Biochemist: The site's most distinctive residue is an arginine on a helix, next to a patch rich in alanine. The target is a GYD domain-containing protein from a Deltaproteobacteria bacterium, and the binder is an antibody Fv.

Target: MPVYVSLLRFTQQGVEAVKEQGSRMDRIKEAYRAAGGELIAYYATRGRYDGIAVYRMKDDAAAAAFCLAIMSKGNVRSETMRAFEEAEYREILGNLPS

Starting VH and VL: VH: QVQLQESGPGLVKPSETLSLTCTVSGGSLLLNLWSWIRQPPGKGLEWIGYITVSGGAVYNPSLRSRVTISVDTSKNQFSLKLSSVTAADTAVYYCAREALIPDSPDDERIIWGQGTMVTVSS VL: DIQMTQSPSSLSASVGDRVTITCQASQDIRGRLNWYQQKPGKAPKLLIYDADLLQTGVPSRFSGSGSGTDFTFTISSLQPEDIATYYCQQDYSGPYTFGLGTKVDIK

In silico complex, binder last:
Amino acid sequence: MPVYVSLLRFTQQGVEAVKEQGSRMDRIKEAYRAAGGELIAYYATRGRYDGIAVYRMKDDAAAAAFCLAIMSKGNVRSETMRAFEEAEYREILGNLPS
Amino acid sequence: QVQLQESGPGLVKPSETLSLTCTVSGGSLLLNLWSWIRQPPGKGLEWIGYITVSGGAVYNPSLRSRVTISVDTSKNQFSLKLSSVTAADTAVYYCAREALIPDSPDDERIIWGQGTMVTVSS
Amino acid sequence: DIQMTQSPSSLSASVGDRVTITCQASQDIRGRLNWYQQKPGKAPKLLIYDADLLQTGVPSRFSGSGSGTDFTFTISSLQPEDIATYYCQQDYSGPYTFGLGTKVDIK
């Protein structure tokens, strides 16, 4: 349902464990499903951020709880945005007040 | 630290429903798989199924028609019901937590309860 | 279902010997394989996860290797406290399945 975008940075702990990132990725996908959502896409990035995750969650509270739980593990910090798919955004635009 | 405690009757009559509860303390239900595993006396381990906090359950196909796993987030509990039991269902039943994302570098990926013996007998 | 074929079913070795146990999956499970130690009357204890990663607190004499369908568990120097039954288990796809176990004894 609602789509979110999280911009990710490794903590020092996360950098030290980076060789395990492949197996961690598979389990992260399961974690999104376990929380009732779905990971749509993940991109490892270079620069200010180390990754971008695009995912669905039931609502804002579920997305917030998931992000807090992930950050509490100490390997990543995230900045999270509510995102709108094109069709959803077109509906928002169509409902603007006159 | 996550701790798991199985509870329920140790003796169940044939054809009745086996019902067990696992109480979770010291951790969140989020980011984990909550599993039931059993071991008949002198035999190997058989995975029964798991449930997630969202209520999604996955069952062993050999047991699927008789098994229900449920979660009660308000009590931090998950439970097992196995209907129409026979002597073949006599086993030690374990609940377990599989961490999809461990709580710390030292957290165990899988934590098991102590196990509870359930005997199916007249 | 992914079937796990574990061998041998039992073995006996001397203290200090290298012990090897194998596990074969009926289909590709990538690296999603766990190894457990179980002593009588106790719950299984996780030793190795993701085929080759040692759980914190497990002695370094235990190791695992493999990917795809063929996996190996090794005790580099068998100790008296290693008498137990060892199980492999895949967690790649539900239903998760276990090998039948390998009973390890000291001569």

How do they meet?

Structural biologist: All structures and binding effects here are computed, and none has been tested experimentally. Numbering is sequential along each chain, and residues without VH or VL are the target's. That arginine, Arg27, forms salt bridges with VL Asp50 and Asp91, while VH leucines cover nearby nonpolar surface. The reference is the best design so far, initially this one.

Biochemist: What comes of VH glycine 56 to leucine with VL arginine 32 to tyrosine?

Structural biologist: Predicted binding is stronger, and both are kept. In CDR-L1, VL Arg32 pairs with Glu30 but crowds the like-charged Arg27. Tyrosine lies against Arg27 and hydrogen-bonds to Asp26, plausibly relieving repulsion. VH Leu56 only grazes Arg33.

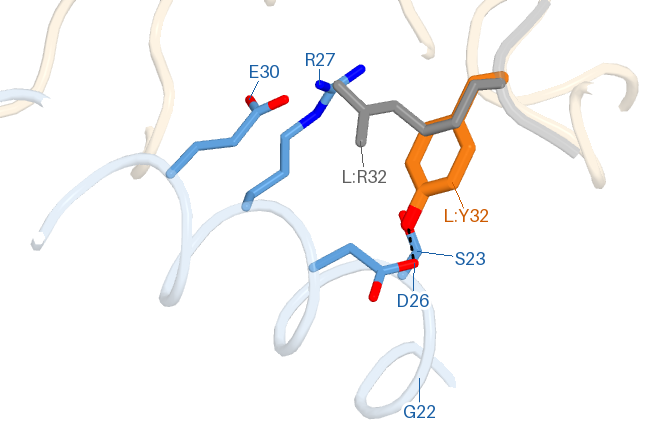
VL arginine 32 to tyrosine near Asp26, Arg27 and Glu30, with the old side chain gray, the new orange and target residues blue. The close-ups each come from a single predicted structure, whose polar contacts are dashed; the discussion ignores those that don't recur across predictions.

Biochemist: And VH threonine 52 to methionine, leucine 100 to aspartate and arginine 109 to glutamine?

Structural biologist: The predicted effect is strongly negative, with no reliable docking. In the reference, VH Thr52 in CDR-H2 hydrogen-bonds to Ala34's backbone, while in CDR-H3, VH Leu100 contacts Glu30 and Ala31 and VH Arg109 touches Arg27. Aspartate beside Glu30 may be repelled.

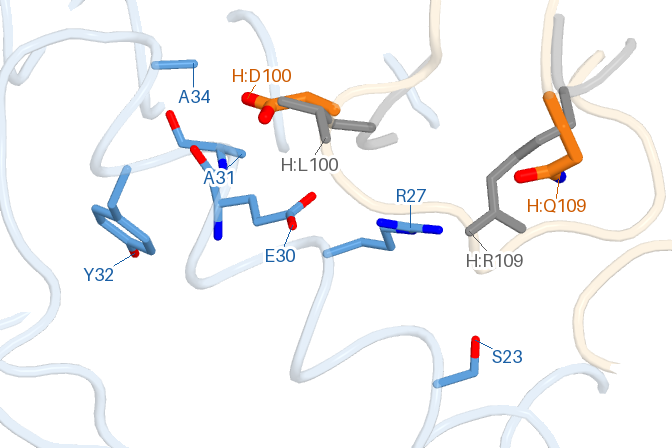
VH leucine 100 to aspartate and arginine 109 to glutamine, overlaid on the earlier pose near Arg27, Glu30 and Ala31.

Biochemist: What about VH threonine 52 to tryptophan with arginine 109 to glutamate?

Structural biologist: This is computed to be very unfavorable, and the pose is uncertain. Glutamate ought to suit Arg27, so losing threonine's small hydroxyl side chain is suspect, though both positions again change together.

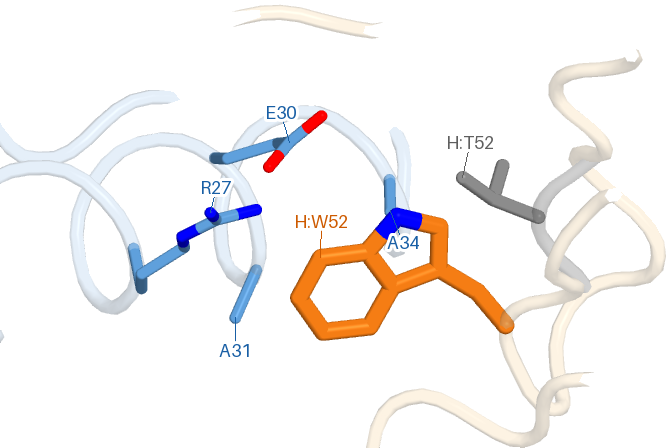
VH threonine 52 to tryptophan near Ala31 and Ala34.

Biochemist: VH leucine 31 to asparagine with isoleucine 101 to valine?

Structural biologist: Predicted binding is much weaker, without a trustworthy pose. VH Leu31 in CDR-H1 normally covers Phe66, Ala69 and Ile70, and VH Ile101 reaches Ile28, Ala31 and Lys73. Polar or shorter replacements probably fill this greasy surface poorly.

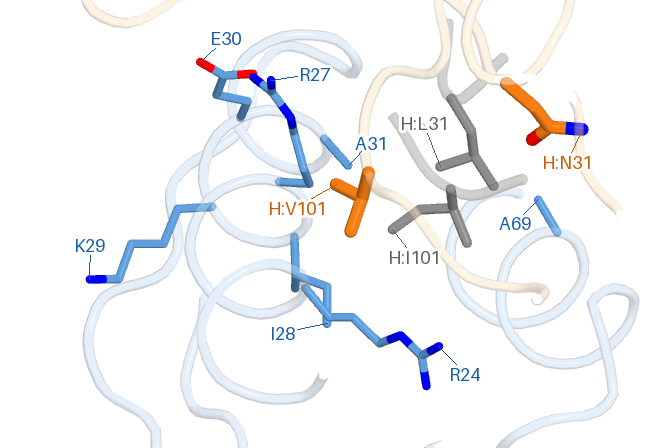
VH leucine 31 to asparagine and isoleucine 101 to valine, overlaid on the earlier pose near Ile28, Ala31 and Ala69.

Biochemist: How do VH proline 102 to phenylalanine and proline 105 to lysine fare?

Structural biologist: The predicted effect is positive, so both join the reference. Direct contacts explain little: VH Phe102 merely brushes Lys73, as proline does, and VH Lys105 has no steady partner. VH Asp103 switches from Lys73 to Gln13, so removing the prolines may reshape CDR-H3.

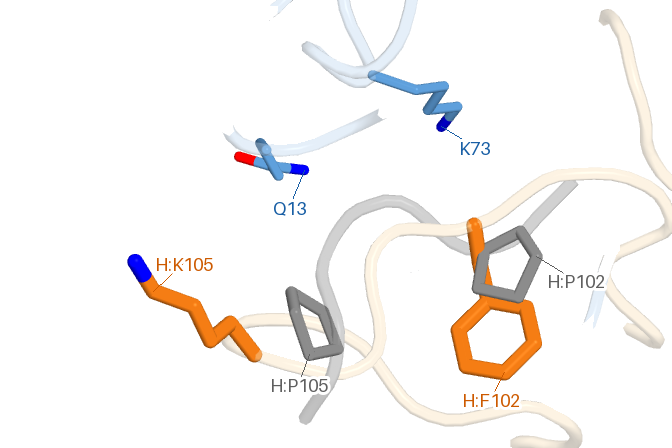
VH proline 102 to phenylalanine and proline 105 to lysine, with Gln13 and Lys73.

Biochemist: What happens with VL tyrosine 32 to phenylalanine and aspartate 50 to serine?

Structural biologist: Predicted binding is weaker. Phenylalanine still rests against Asp26 and Arg27 but lacks the hydrogen-bonding hydroxyl, and serine in CDR-L2 gives up the Arg27 salt bridge. Either loss could matter.

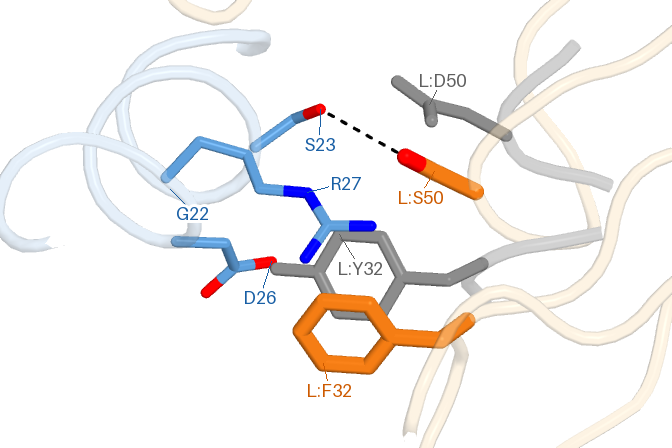
VL tyrosine 32 to phenylalanine and aspartate 50 to serine near Ser23, Asp26 and Arg27.

Biochemist: And VH serine 54 to alanine with aspartate 103 to asparagine?

Structural biologist: The pair is computed to be favorable and carries forward. VH Ala54 loses serine's hydrogen bonds to the Ala34 and Gly36 backbones but stays against Ala35. VH Asn103 trades aspartate's Gln13 bond for one to Lys73's backbone, where its amide can donate to a carbonyl.

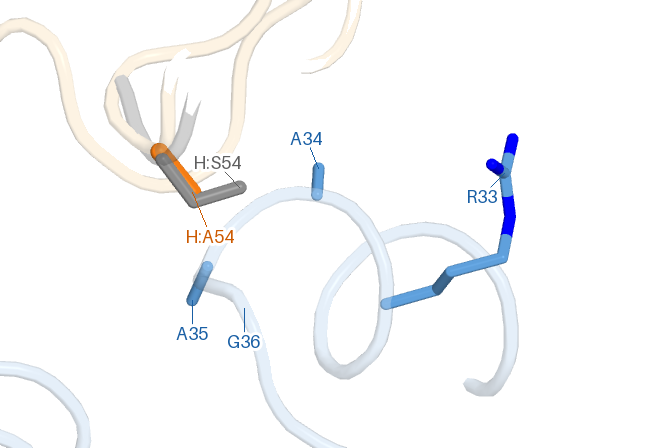
VH serine 54 to alanine beside Ala34, Ala35 and Gly36.

Biochemist: VH leucine 31 to tryptophan with leucine 100 to isoleucine?

Structural biologist: Predicted binding is far weaker, and no dependable complex emerges. Both stay hydrophobic, but tryptophan may be too bulky for leucine's place against Phe66, Ala69 and Ile70.

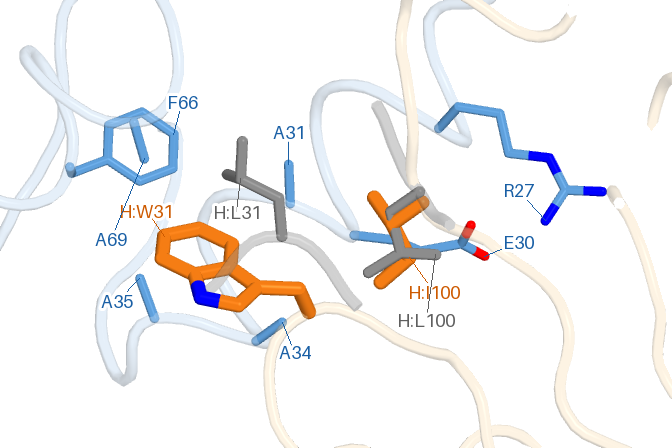
VH leucine 31 to tryptophan and leucine 100 to isoleucine near Ala31, Phe66 and Ala69.

Biochemist: What about VH leucine 100 to glycine with VL tyrosine 49 to phenylalanine?

Structural biologist: The predicted effect is sharply negative, leaving the docking unresolved. VL Tyr49 is a framework residue without steady target contact, so the likelier cause is stripping the side chain that covers Glu30 and Ala31.

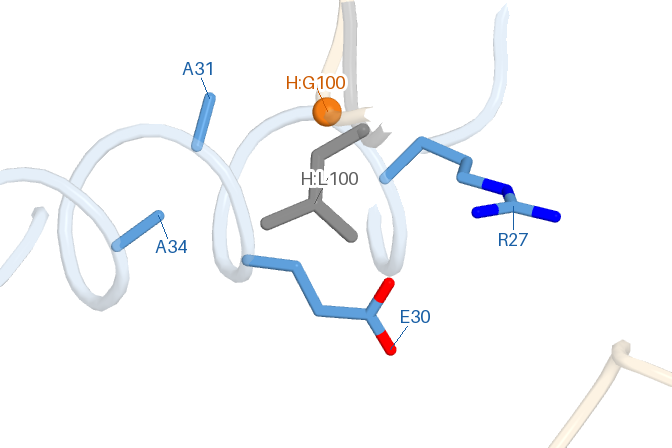
VH leucine 100 to glycine near Glu30 and Ala31.

Biochemist: And VH lysine 105 to threonine with VL tyrosine 32 to aspartate?

Structural biologist: They are computed to be highly unfavorable, with no settled pose. In the current reference VH Lys105 forms a salt bridge with Glu16, which threonine cannot. VL Asp32 would also face Asp26 with a like charge.

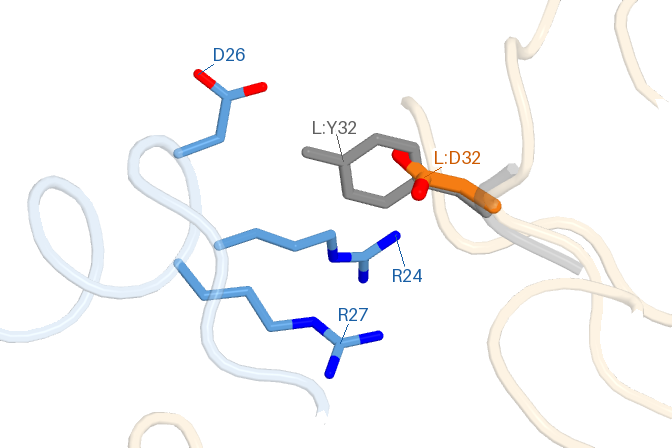
VL tyrosine 32 to aspartate, overlaid on the earlier pose near Asp26 and Arg27.

Biochemist: How about VH leucine 56 to arginine, VH leucine 100 to asparagine and VL glycine 31 to glutamate?

Structural biologist: Predicted binding is much weaker, and placement is unreliable. VH Leu56 now leans on Arg33, which could repel arginine, and VH Asn100 would put a polar group over Ala31. VL Gly31 has no steady contact to lose.

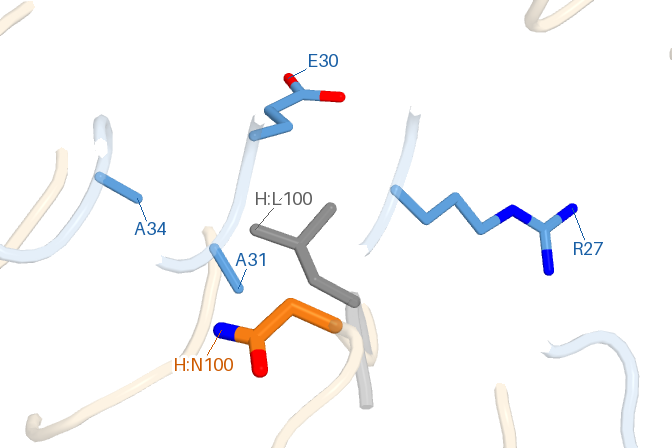
VH leucine 100 to asparagine, overlaid on the earlier pose near Glu30 and Ala31.

Biochemist: What does a round of VH leucine 100 to isoleucine and VL aspartate 50 to serine give?

Structural biologist: The predicted effect is negative. Isoleucine keeps the Glu30 and Ala31 contacts, suggesting tryptophan is the bigger problem in its earlier pairing. VL Ser50 again forfeits the Arg27 salt bridge, and VH Lys105 loses Glu16, although VH Asp107 gains Lys73.

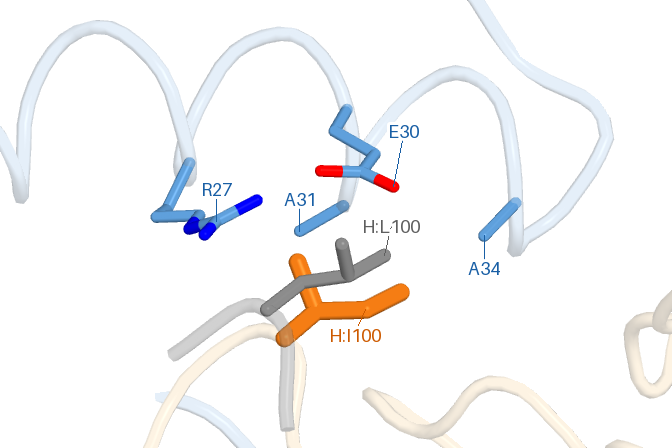
VH leucine 100 to isoleucine near Glu30 and Ala31.

Biochemist: VH leucine 31 to methionine with VL tyrosine 32 to arginine?

Structural biologist: This is computed to be very unfavorable. Methionine keeps the hydrophobic contacts but misses Lys73. VL Arg32 regains Glu30, yet loses the Asp26 bond and restores the like charge beside Arg27, probably the larger cost.

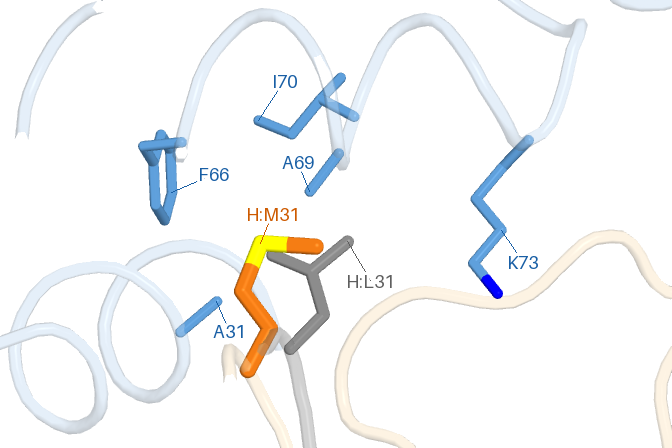
VH leucine 31 to methionine near Phe66, Ala69, Ile70 and Lys73.

Biochemist: And VL arginine 30, glycine 31 and tyrosine 92, each to lysine?

Structural biologist: Predicted binding is stronger, and all three stay. VL Lys30 preserves arginine's salt bridge to Asp26, the other two make no steady contact, and VH Asn103 settles against Lys73. The contacts offer no clear explanation.

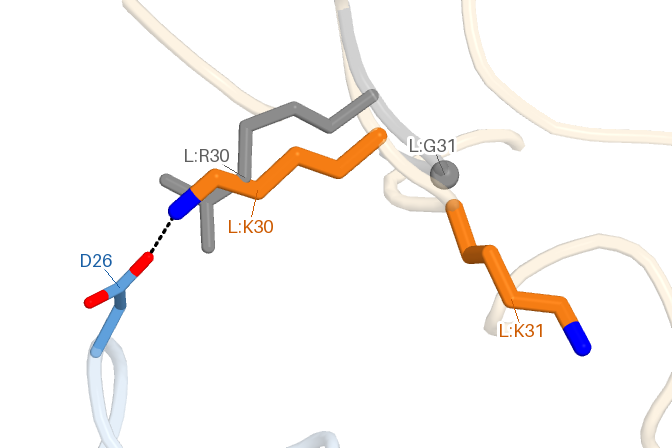
VL arginine 30 to lysine and glycine 31 to lysine near Asp26.

Biochemist: What about VL leucine 53 to aspartate with aspartate 91 to phenylalanine?

Structural biologist: These mutations are computed to be unfavorable. VL Asp53 loses leucine's contact with Glu20, perhaps through repulsion. In CDR-L3, VL Phe91 touches Arg27 and keeps the backbone hydrogen bond, but cannot replace the salt bridge.

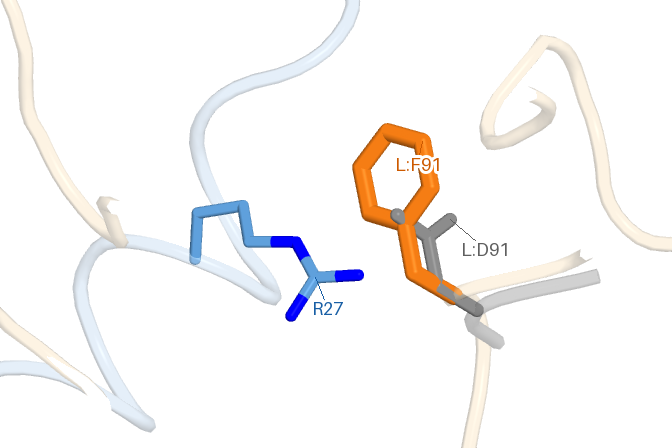
VL aspartate 91 to phenylalanine beside Arg27.

Biochemist: And VH asparagine 103 to tyrosine with serine 104 to lysine?

Structural biologist: The predicted effect is negative. Tyrosine lies against Lys73 and Asn75 but loses the hydrogen bonds to Gln13 and Lys73's backbone. Lysine, despite its complementary charge, only skims Glu20, which serine hydrogen-bonds.

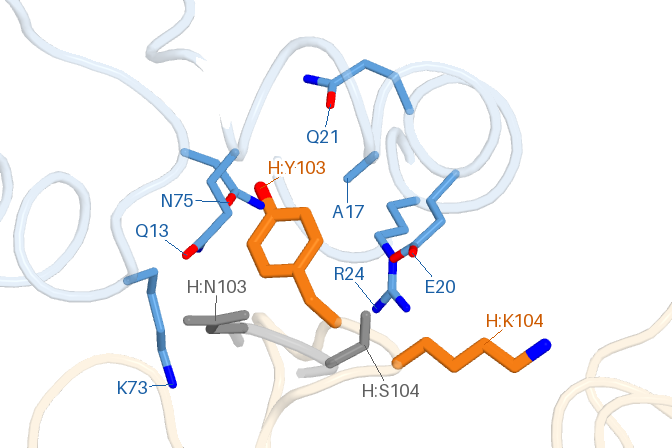
VH asparagine 103 to tyrosine and serine 104 to lysine near Gln13, Glu20, Lys73 and Asn75.

Biochemist: Which design is best overall?

Structural biologist: The reference with the three VL lysines, which also carries VL Tyr32 and VH Ala54, Leu56, Phe102, Asn103 and Lys105. Its predicted binding is far stronger than the start's, with a confidently modeled interface.

Final VH and VL: VH: QVQLQESGPGLVKPSETLSLTCTVSGGSLLLNLWSWIRQPPGKGLEWIGYITVAGLAVYNPSLRSRVTISVDTSKNQFSLKLSSVTAADTAVYYCAREALIFNSKDDERIIWGQGTMVTVSS VL: DIQMTQSPSSLSASVGDRVTITCQASQDIKKYLNWYQQKPGKAPKLLIYDADLLQTGVPSRFSGSGSGTDFTFTISSLQPEDIATYYCQQDKSGPYTFGLGTKVDIK

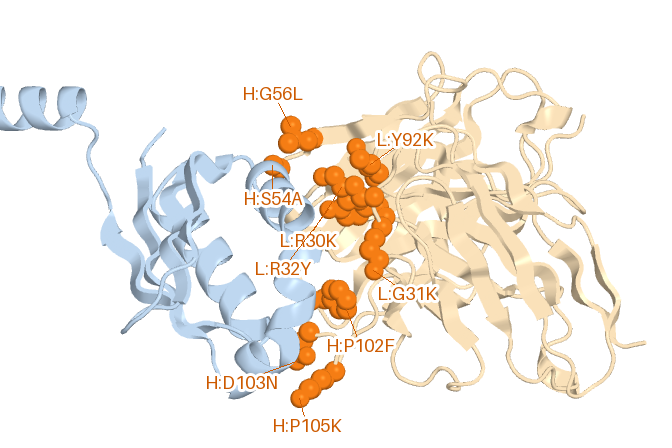
The final complex, with the target pale blue, the binder pale orange and side chains differing from the start as orange spheres.

Biochemist: So what does this target want?

Structural biologist: The mutations come in groups, so individual roles are inferred. The predictions favor medium aliphatic side chains at VH 30, 31, 100 and 101 over the nonpolar patch, and small residues at VH 52 and 54 by Ala34. They favor VH Asn103, Ser104 and Lys105 facing Gln13, Glu20 and Glu16. Around Arg27 they favor VL Tyr32, Asp91 and Asp50, the last pairing with Arg24 in the final model, with VL Lys30 meeting Asp26. They disfavor a charge at VL 32, losing those aspartates, bulk at VH 31 or 52, and polar residues or glycine at VH 100.